# Design review: a minibinder for a YozE SAM-like domain

The target is the YozE SAM-like domain-containing protein from an Oscillospiraceae bacterium; the sequence shown may be one domain of it.

Target sequence: MLNCKMSESSKMFLNENFPEFFKCKNLDEALLALDDYITMNGLDKNDNMTDFGHEAQSVYDEIYMCNE

Starting binder, the first parent sequence: SLKEKNKFLKKRIILILNYYADKYGFKDYSIEVEEDENEIPLYFYLYDEKGELIAEVDVEEGEVEFPNKELMDRYIADRLKEAIEQWKKEQ

Predicted starting complex, target first:
């Protein structure tokens, strides 16, 4: 299982919504997969970012910054 | 398919521009996409509520411009460029 630095809230978000993140072989692959997931699930039918999309993007940013 | 990849790029860029606009407190912003006849994205434009350009994405060159330098964001620019580079690898 992939191990990287993140807050407990981000870990809970990923476990609930995108646990595949932890099955990637390295962080670069995991962040790319998360980016794809956010793209597929973070916009409504009018291409407006949902609250879910905003939260998911915030998780991405935290992980990127905490592990750079 | 290539059509699905083009749609995916559009969604990814639109999402990042939405996130950027929210980050900097823009409320009634709009995003316009310029495509060729094959629905290949060429440019993305982010406008404020007054119609002034906030950000421009040039897909062919992989470049991002912020006319107001105080609102330039290197992280956002890099995210946009990376999305374009990944899409180009899939062509």
């Amino acid at each position: 299982m992939l191990n990287c630095k993140m807050s407990e809230s981000s870990k809970m978000f990923l476990n609930e919504n995108f646990p595949e993140f932890f099955k990637c072989k390295n962080l670069d692959e995991a962040l790319l997969a998360l980016d794809d997931y956010i793209t597929m699930n973070g916009l409504d039918k009018n291409d407006n970012m949902t609250d879910f999309g905003h939260e998911a993007q915030s998780v991405y940013d935290e992980i990127y910054m905490c592990n750079e | 398919s290539l059509k699905e990849k083009n749609k995916f790029l559009k969604k990814r860029i639109i999402l990042i521009l939405n996130y950027y606009a929210d980050k900097y407190g823009f409320k009634d912003y709009s995003i316009e996409v310029e495509e060729d006849e094959n629905e290949i994205p060429l440019y993305f434009y982010l406008y404020d509520e007054k119609g002034e350009l906030i950000a421009e994405v040039d897909v062919e060159e992989g470049e991002v411009e912020f006319p107001n330098k105080e609102l330039m964001d290197r992280y956002i620019a890099d995210r946009l460029k990376e999305a374009i580079e990944q899409w180009k690898k899939e062509q």

The complexes below are computer models, and every effect on binding is a prediction scored from those modelled interfaces, not a measurement.

## 1. L15M with Q86R

L15 sits on the binder's helix 1 and packs against the target's I38, G42 and L43. Q86, on helix 2, has no lasting contact with the target. The double mutant replaces them with methionine and arginine.

This pair is predicted to stabilize the complex strongly, and both substitutions enter the parent sequence. M15 keeps the old contacts and adds the target's M49, G53 and Q57, while R86 packs on L32 and forms a salt bridge with D36. A flexible, nonpolar side chain and a new positive charge near an acid plausibly both help, but this mutant cannot divide the credit.

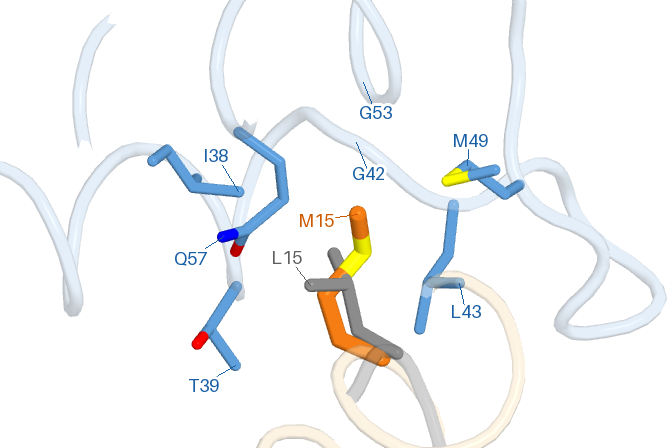
L15M beside the target's I38, T39, G42, L43, M49, G53 and Q57, with the old side chain in gray, the new one in orange and the target's residues in blue. In every panel, a dashed line is a polar contact in that particular model; only those that persist from model to model count as bonds in the text.

## 2. K11L

K11, on helix 1, forms a salt bridge with the target's D47. The substitution puts a nonpolar leucine there.

The mutant is predicted to destabilize the complex by a wide margin, so K11 stays. L11 packs on the target's L43 but can no longer pair with D47. The likely reason is the lost charge, which a greasy contact does not seem to repay.

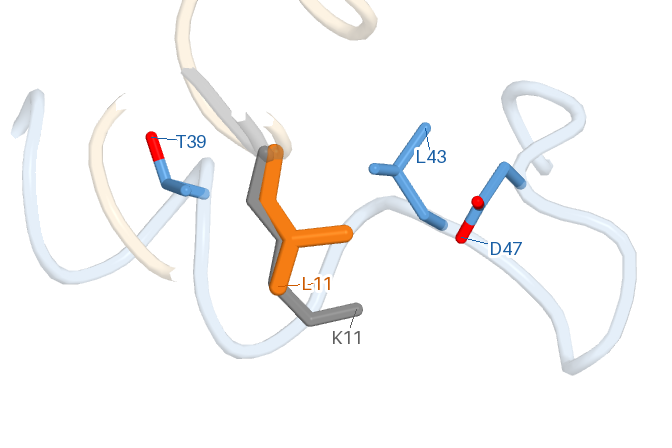
K11L beside the target's T39, L43 and D47.

## 3. R12M

One position along helix 1, R12 makes salt bridges with the target's D35 and D36. Methionine is also long, but uncharged.

A large destabilization is predicted, and the parent sequence is unchanged. M12 still lies against D35 and D36 and also packs on T39, so the position keeps its contact and loses its charge. That suggests size alone is a poor substitute for a positive charge beside two acids.

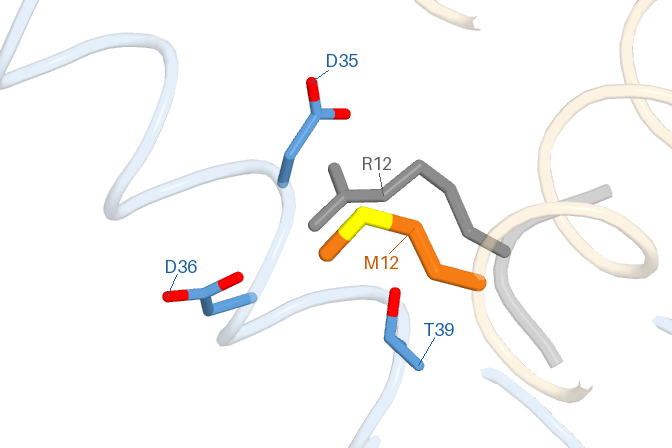
R12M beside the target's D35, D36 and T39.

## 4. R12H with R86K

This mutant changes two arginines. R12 bridges the target's D35 and D36; R86, on helix 2, bridges D36 and packs on L32.

Together the substitutions are predicted to destabilize the complex severely, and neither is kept. H12 packs on D35 and T39 without a salt bridge. K86 retains its bridge to D36 but loses L32, and the binder's M15 gives up G42, G53 and Q57. Histidine is often uncharged near neutral pH, which may explain part of the loss; the share due to K86 is unresolved.

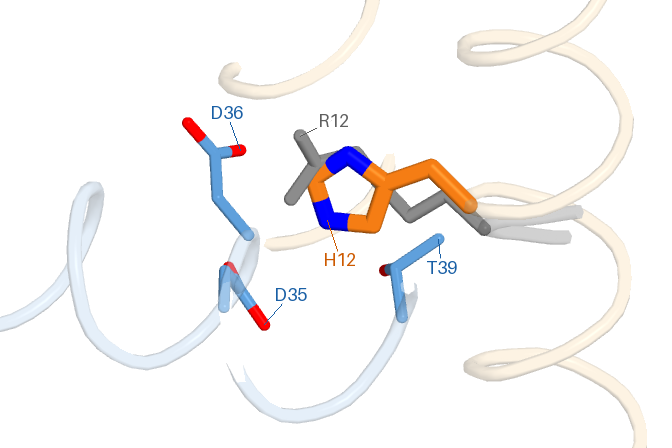
R12H beside the target's D35, D36 and T39.

## 5. Y19A with R86A

Y19, on helix 1, packs on the target's M49, H54, Q57 and D61 and hydrogen-bonds to D61. R86 contributes its salt bridge to D36 and its packing on L32. Both become alanine.

The double mutant is predicted to be far less stable in complex than the parent sequence, which stands. The model offers no dependable placement of the two chains, so new contacts cannot be read. Alanine is too small and nonpolar to replace either side chain's interactions, but the pair does not show which loss matters more.

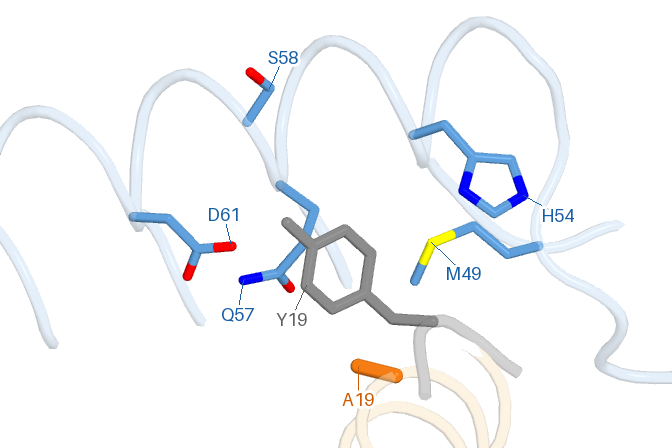
Y19A beside the target's M49, H54, Q57, S58 and D61.

## 6. N18Q

N18, on helix 1, hydrogen-bonds to the backbone of the target's D47 and packs on N48 and M49. Glutamine carries the same amide on a longer side chain.

Predicted stability is essentially unchanged, and the parent sequence keeps N18. Q18 holds the bond to D47's backbone, adds one to M49's backbone, and still packs on N48 and M49. Nearby, M15 loses M49 and G53. The shared amide chemistry probably accounts for the tolerance.

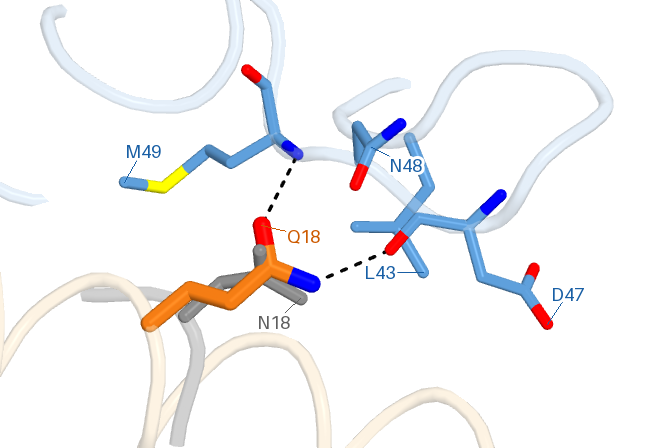
N18Q beside the target's L43, D47, N48 and M49.

## 7. R86A

Here R86 changes alone. In the parent sequence it packs on the target's L32 and forms a salt bridge with D36; alanine can do little of either.

This single substitution is predicted to destabilize the complex greatly, so R86 remains. No trustworthy arrangement emerges from the model, which leaves the new contacts unknown. Losing the charge opposite D36 is a reasonable explanation, and the result shows that R86 matters in its own right.

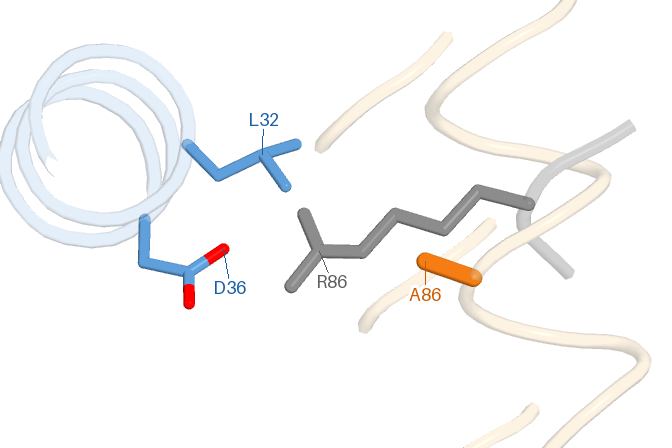
R86A beside the target's L32 and D36.

## 8. Y19K with Y75K

Two tyrosines become lysines. Y19 packs on the target's M49, H54, Q57 and D61, while Y75, on helix 2, packs on D61, Y64 and M65. Both hydrogen-bond to D61.

The mutant is predicted to destabilize the complex heavily and is set aside. Its modelled pose is too uncertain to interpret. Lysine could in principle pair with D61, but it lacks an aromatic ring, which may be what these positions need. The two effects cannot be separated.

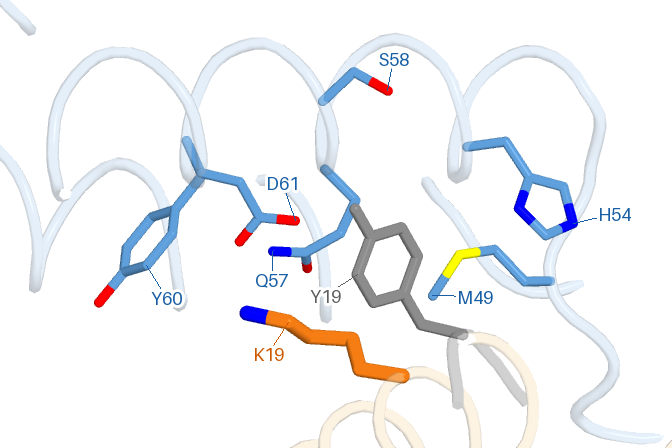
Y19K beside the target's M49, H54, Q57, S58, Y60 and D61.

## 9. M15V with R79S

M15 packs on the target's I38, G42, L43, M49, G53 and Q57. R79, on helix 2, forms salt bridges with D35 and D61 and packs on Y60. The mutant carries valine and serine instead.

A severe loss of stability is predicted, and the parent sequence carries on unaltered. V15 reaches only L43, and S79 has no lasting contact. The binder's N18 also loses its bond to D47's backbone, and Y19 loses M49 and H54. A shorter side chain and a missing charge are both plausible causes, with no way to rank them here.

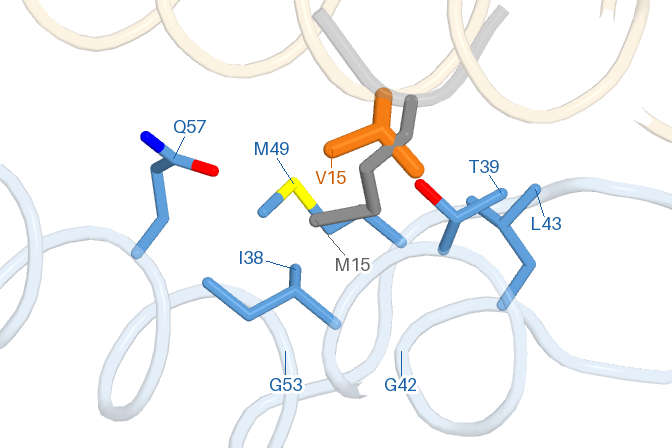
M15V beside the target's I38, T39, G42, L43, M49, G53 and Q57.

## 10. D22S

D22, near the end of helix 1, packs on the target's M49 and hydrogen-bonds to H54. Serine is smaller and neutral.

The substitution is predicted to stabilize the complex clearly, and S22 joins the parent sequence. S22 keeps the hydrogen bond to H54 but gives up M49. Since the target's side of this interface is rich in aspartates, removing a negative charge from the binder may be what helps.

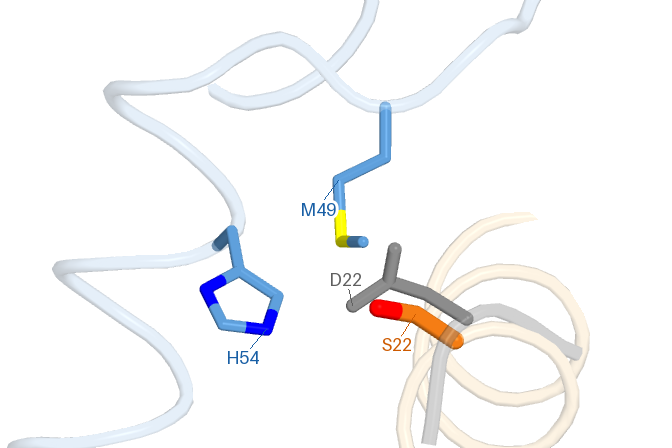
D22S beside the target's M49 and H54.

## 11. R12M

The earlier substitution returns, now in a parent sequence with S22. R12 again bridges the target's D35 and D36.

Once more the mutant is predicted to destabilize the complex by a large amount, and R12 is retained. M12 packs only on D35. The repeated result fits the same inference: this position depends on positive charge.

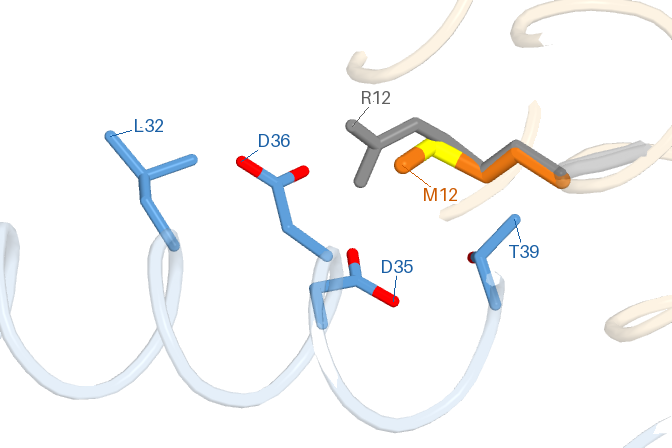
R12M beside the target's L32, D35, D36 and T39.

## 12. R12M with M15L

Methionine again replaces R12, with its salt bridges to the target's D35 and D36. At the same time M15, which packs on I38, G42, L43, M49, G53 and Q57, becomes leucine.

The combination is predicted to be strongly destabilizing, and the parent sequence holds. M12 makes only loose contact with D35, D36 and T39. L15 packs on I38, T39, L43 and M49, missing G42, G53 and Q57. The lost charge at position 12 is probably a major factor, since R12M alone is already costly; what L15 adds is unclear.

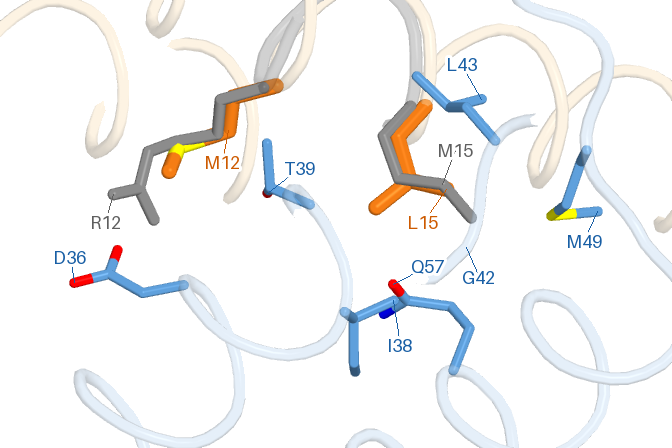
R12M and M15L beside the target's D36, I38, T39, G42, L43, M49 and Q57.

## 13. Y43F

Y43 lies on the binder's strand 2, with no lasting contact to the target. Phenylalanine removes only its hydroxyl group.

The predicted effect is negligible, so Y43 stays. F43 does not engage the target either, which fits a position outside the interface.

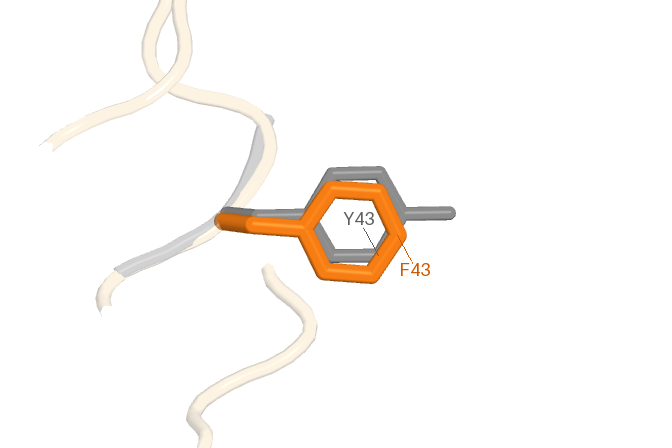
Y43F, with no target residue close enough to be drawn.

## 14. Y19L with S22F

Y19 packs on the target's M49, H54, Q57 and D61 and hydrogen-bonds to D61; S22 hydrogen-bonds to H54. Leucine and phenylalanine take their places.

The pair is predicted to destabilize the complex profoundly, and neither substitution is adopted. L19 packs only on Q57, while F22 packs on H54. Both side chains are nonpolar, so the hydrogen bonds to D61 and H54 vanish, a likely source of the loss that cannot be assigned to one position.

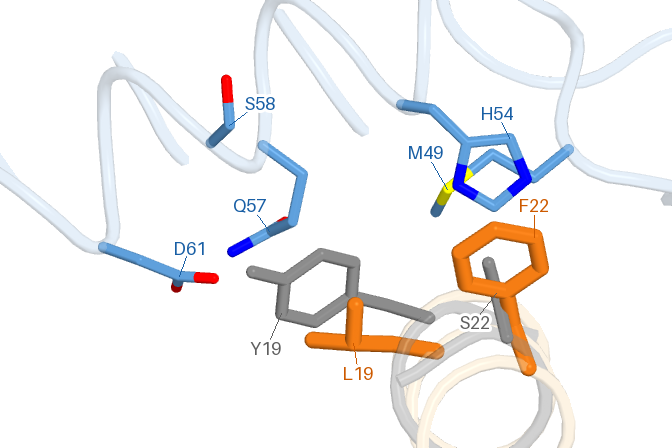
Y19L and S22F beside the target's M49, H54, Q57, S58 and D61.

## 15. R12H with R79E

R12 bridges the target's D35 and D36. R79 bridges D35 and D61, hydrogen-bonds to Q57 and packs on Y60. The mutant places histidine at the first position and glutamate at the second.

Predicted stability falls sharply, leaving the parent sequence in place. H12 hydrogen-bonds to D35 and packs on D35 and T39. E79 hydrogen-bonds to Y60 but sits near D35, where like charges should repel. That repulsion probably contributes, though H12 may also be at fault.

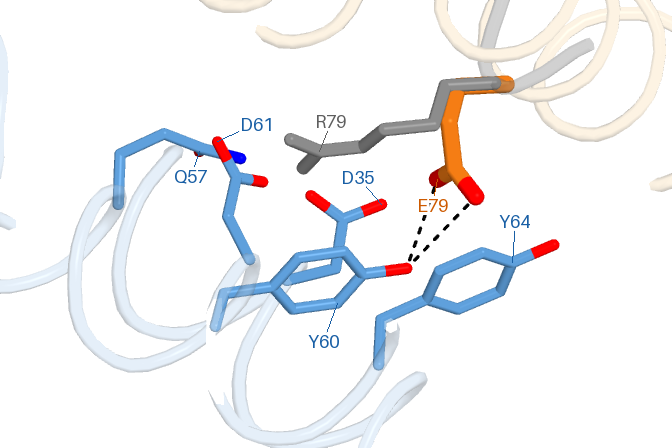
R79E beside the target's D35, Q57, Y60, D61 and Y64.

## 16. M15L

Leucine now replaces M15 alone. The methionine packs on the target's I38, G42, L43, M49, G53 and Q57.

The mutant is predicted to destabilize the complex, plainly but less drastically than the loss of R12's charge, and M15 is kept. L15 retains every one of those contacts except G53. Methionine's longer, more flexible side chain may simply suit this surface better.

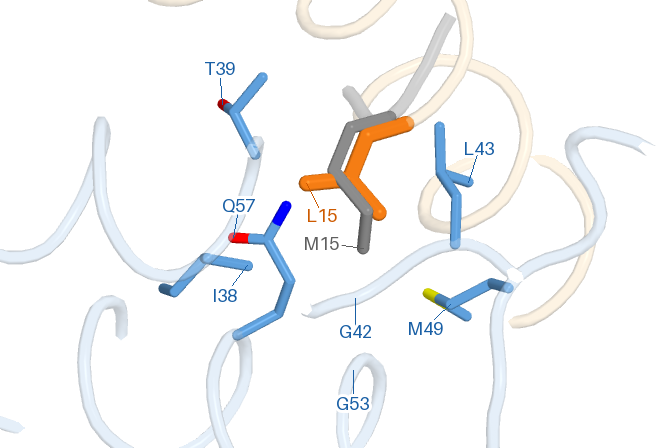
M15L beside the target's I38, T39, G42, L43, M49, G53 and Q57.

## 17. R12Y with R79K

R12 pairs with the target's D35 and D36. R79 pairs with D35 and D61, hydrogen-bonds to Q57 and packs on Y60. Tyrosine replaces the first and lysine the second.

The double mutant is predicted to destabilize the complex markedly, and the parent sequence is not changed. No reliable pose is available, so the new contacts remain unknown. Tyrosine removes the positive charge at position 12, a probable cause; lysine preserves charge at 79, and its effect is untested by itself.

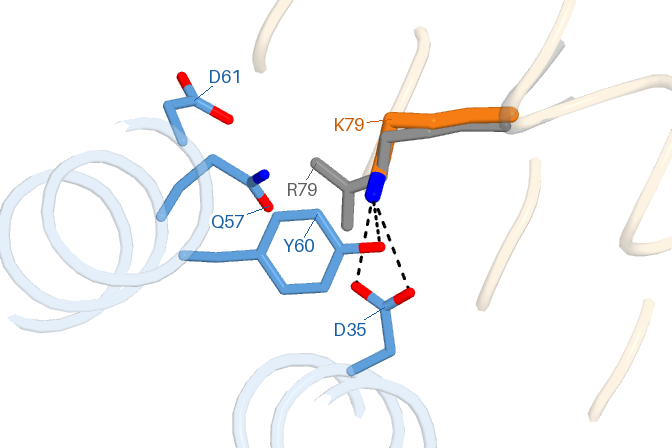
R79K beside the target's D35, Q57, Y60 and D61.

## The resulting design

The best design combines L15M, Q86R and D22S, and is predicted to form a far more stable complex than the starting binder.

Final sequence: SLKEKNKFLKKRIIMILNYYASKYGFKDYSIEVEEDENEIPLYFYLYDEKGELIAEVDVEEGEVEFPNKELMDRYIADRLKEAIERWKKEQ

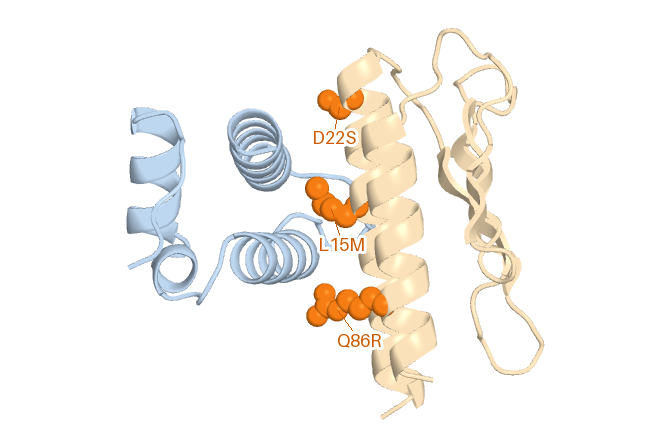
The whole final complex, with the target in pale blue, the binder in pale orange and the side chains that differ from the start as orange spheres.

## What this target wants from a binder

The predictions favor positive charge facing the target's aspartates. R12 opposite D35 and D36 is the clearest case: methionine fails there alone, and histidine and tyrosine fail in combinations. K11 opposite D47 and R86 opposite D36 also matter individually. R79, near D35 and D61, looks suited to arginine, but it was never changed alone.

At position 15, which faces I38, G42, L43, M49, G53 and Q57, a long, flexible nonpolar side chain is favored. Methionine is predicted to beat leucine; valine fares badly, though only alongside R79S.

Y19 and Y75 offer both an aromatic ring and a hydrogen bond to D61. Keeping them is prudent, but no mutant isolates either one. Position 18 accepts asparagine or glutamine, both able to bond to D47's backbone. At position 22, small, neutral serine is favored over aspartate, and it keeps the bond to H54.

What to avoid is trading the charges at 11, 12 or 86 for nonpolar side chains, or adding negative charge near the target's acids. Position 43, away from the target, offers little to gain from the one change tried.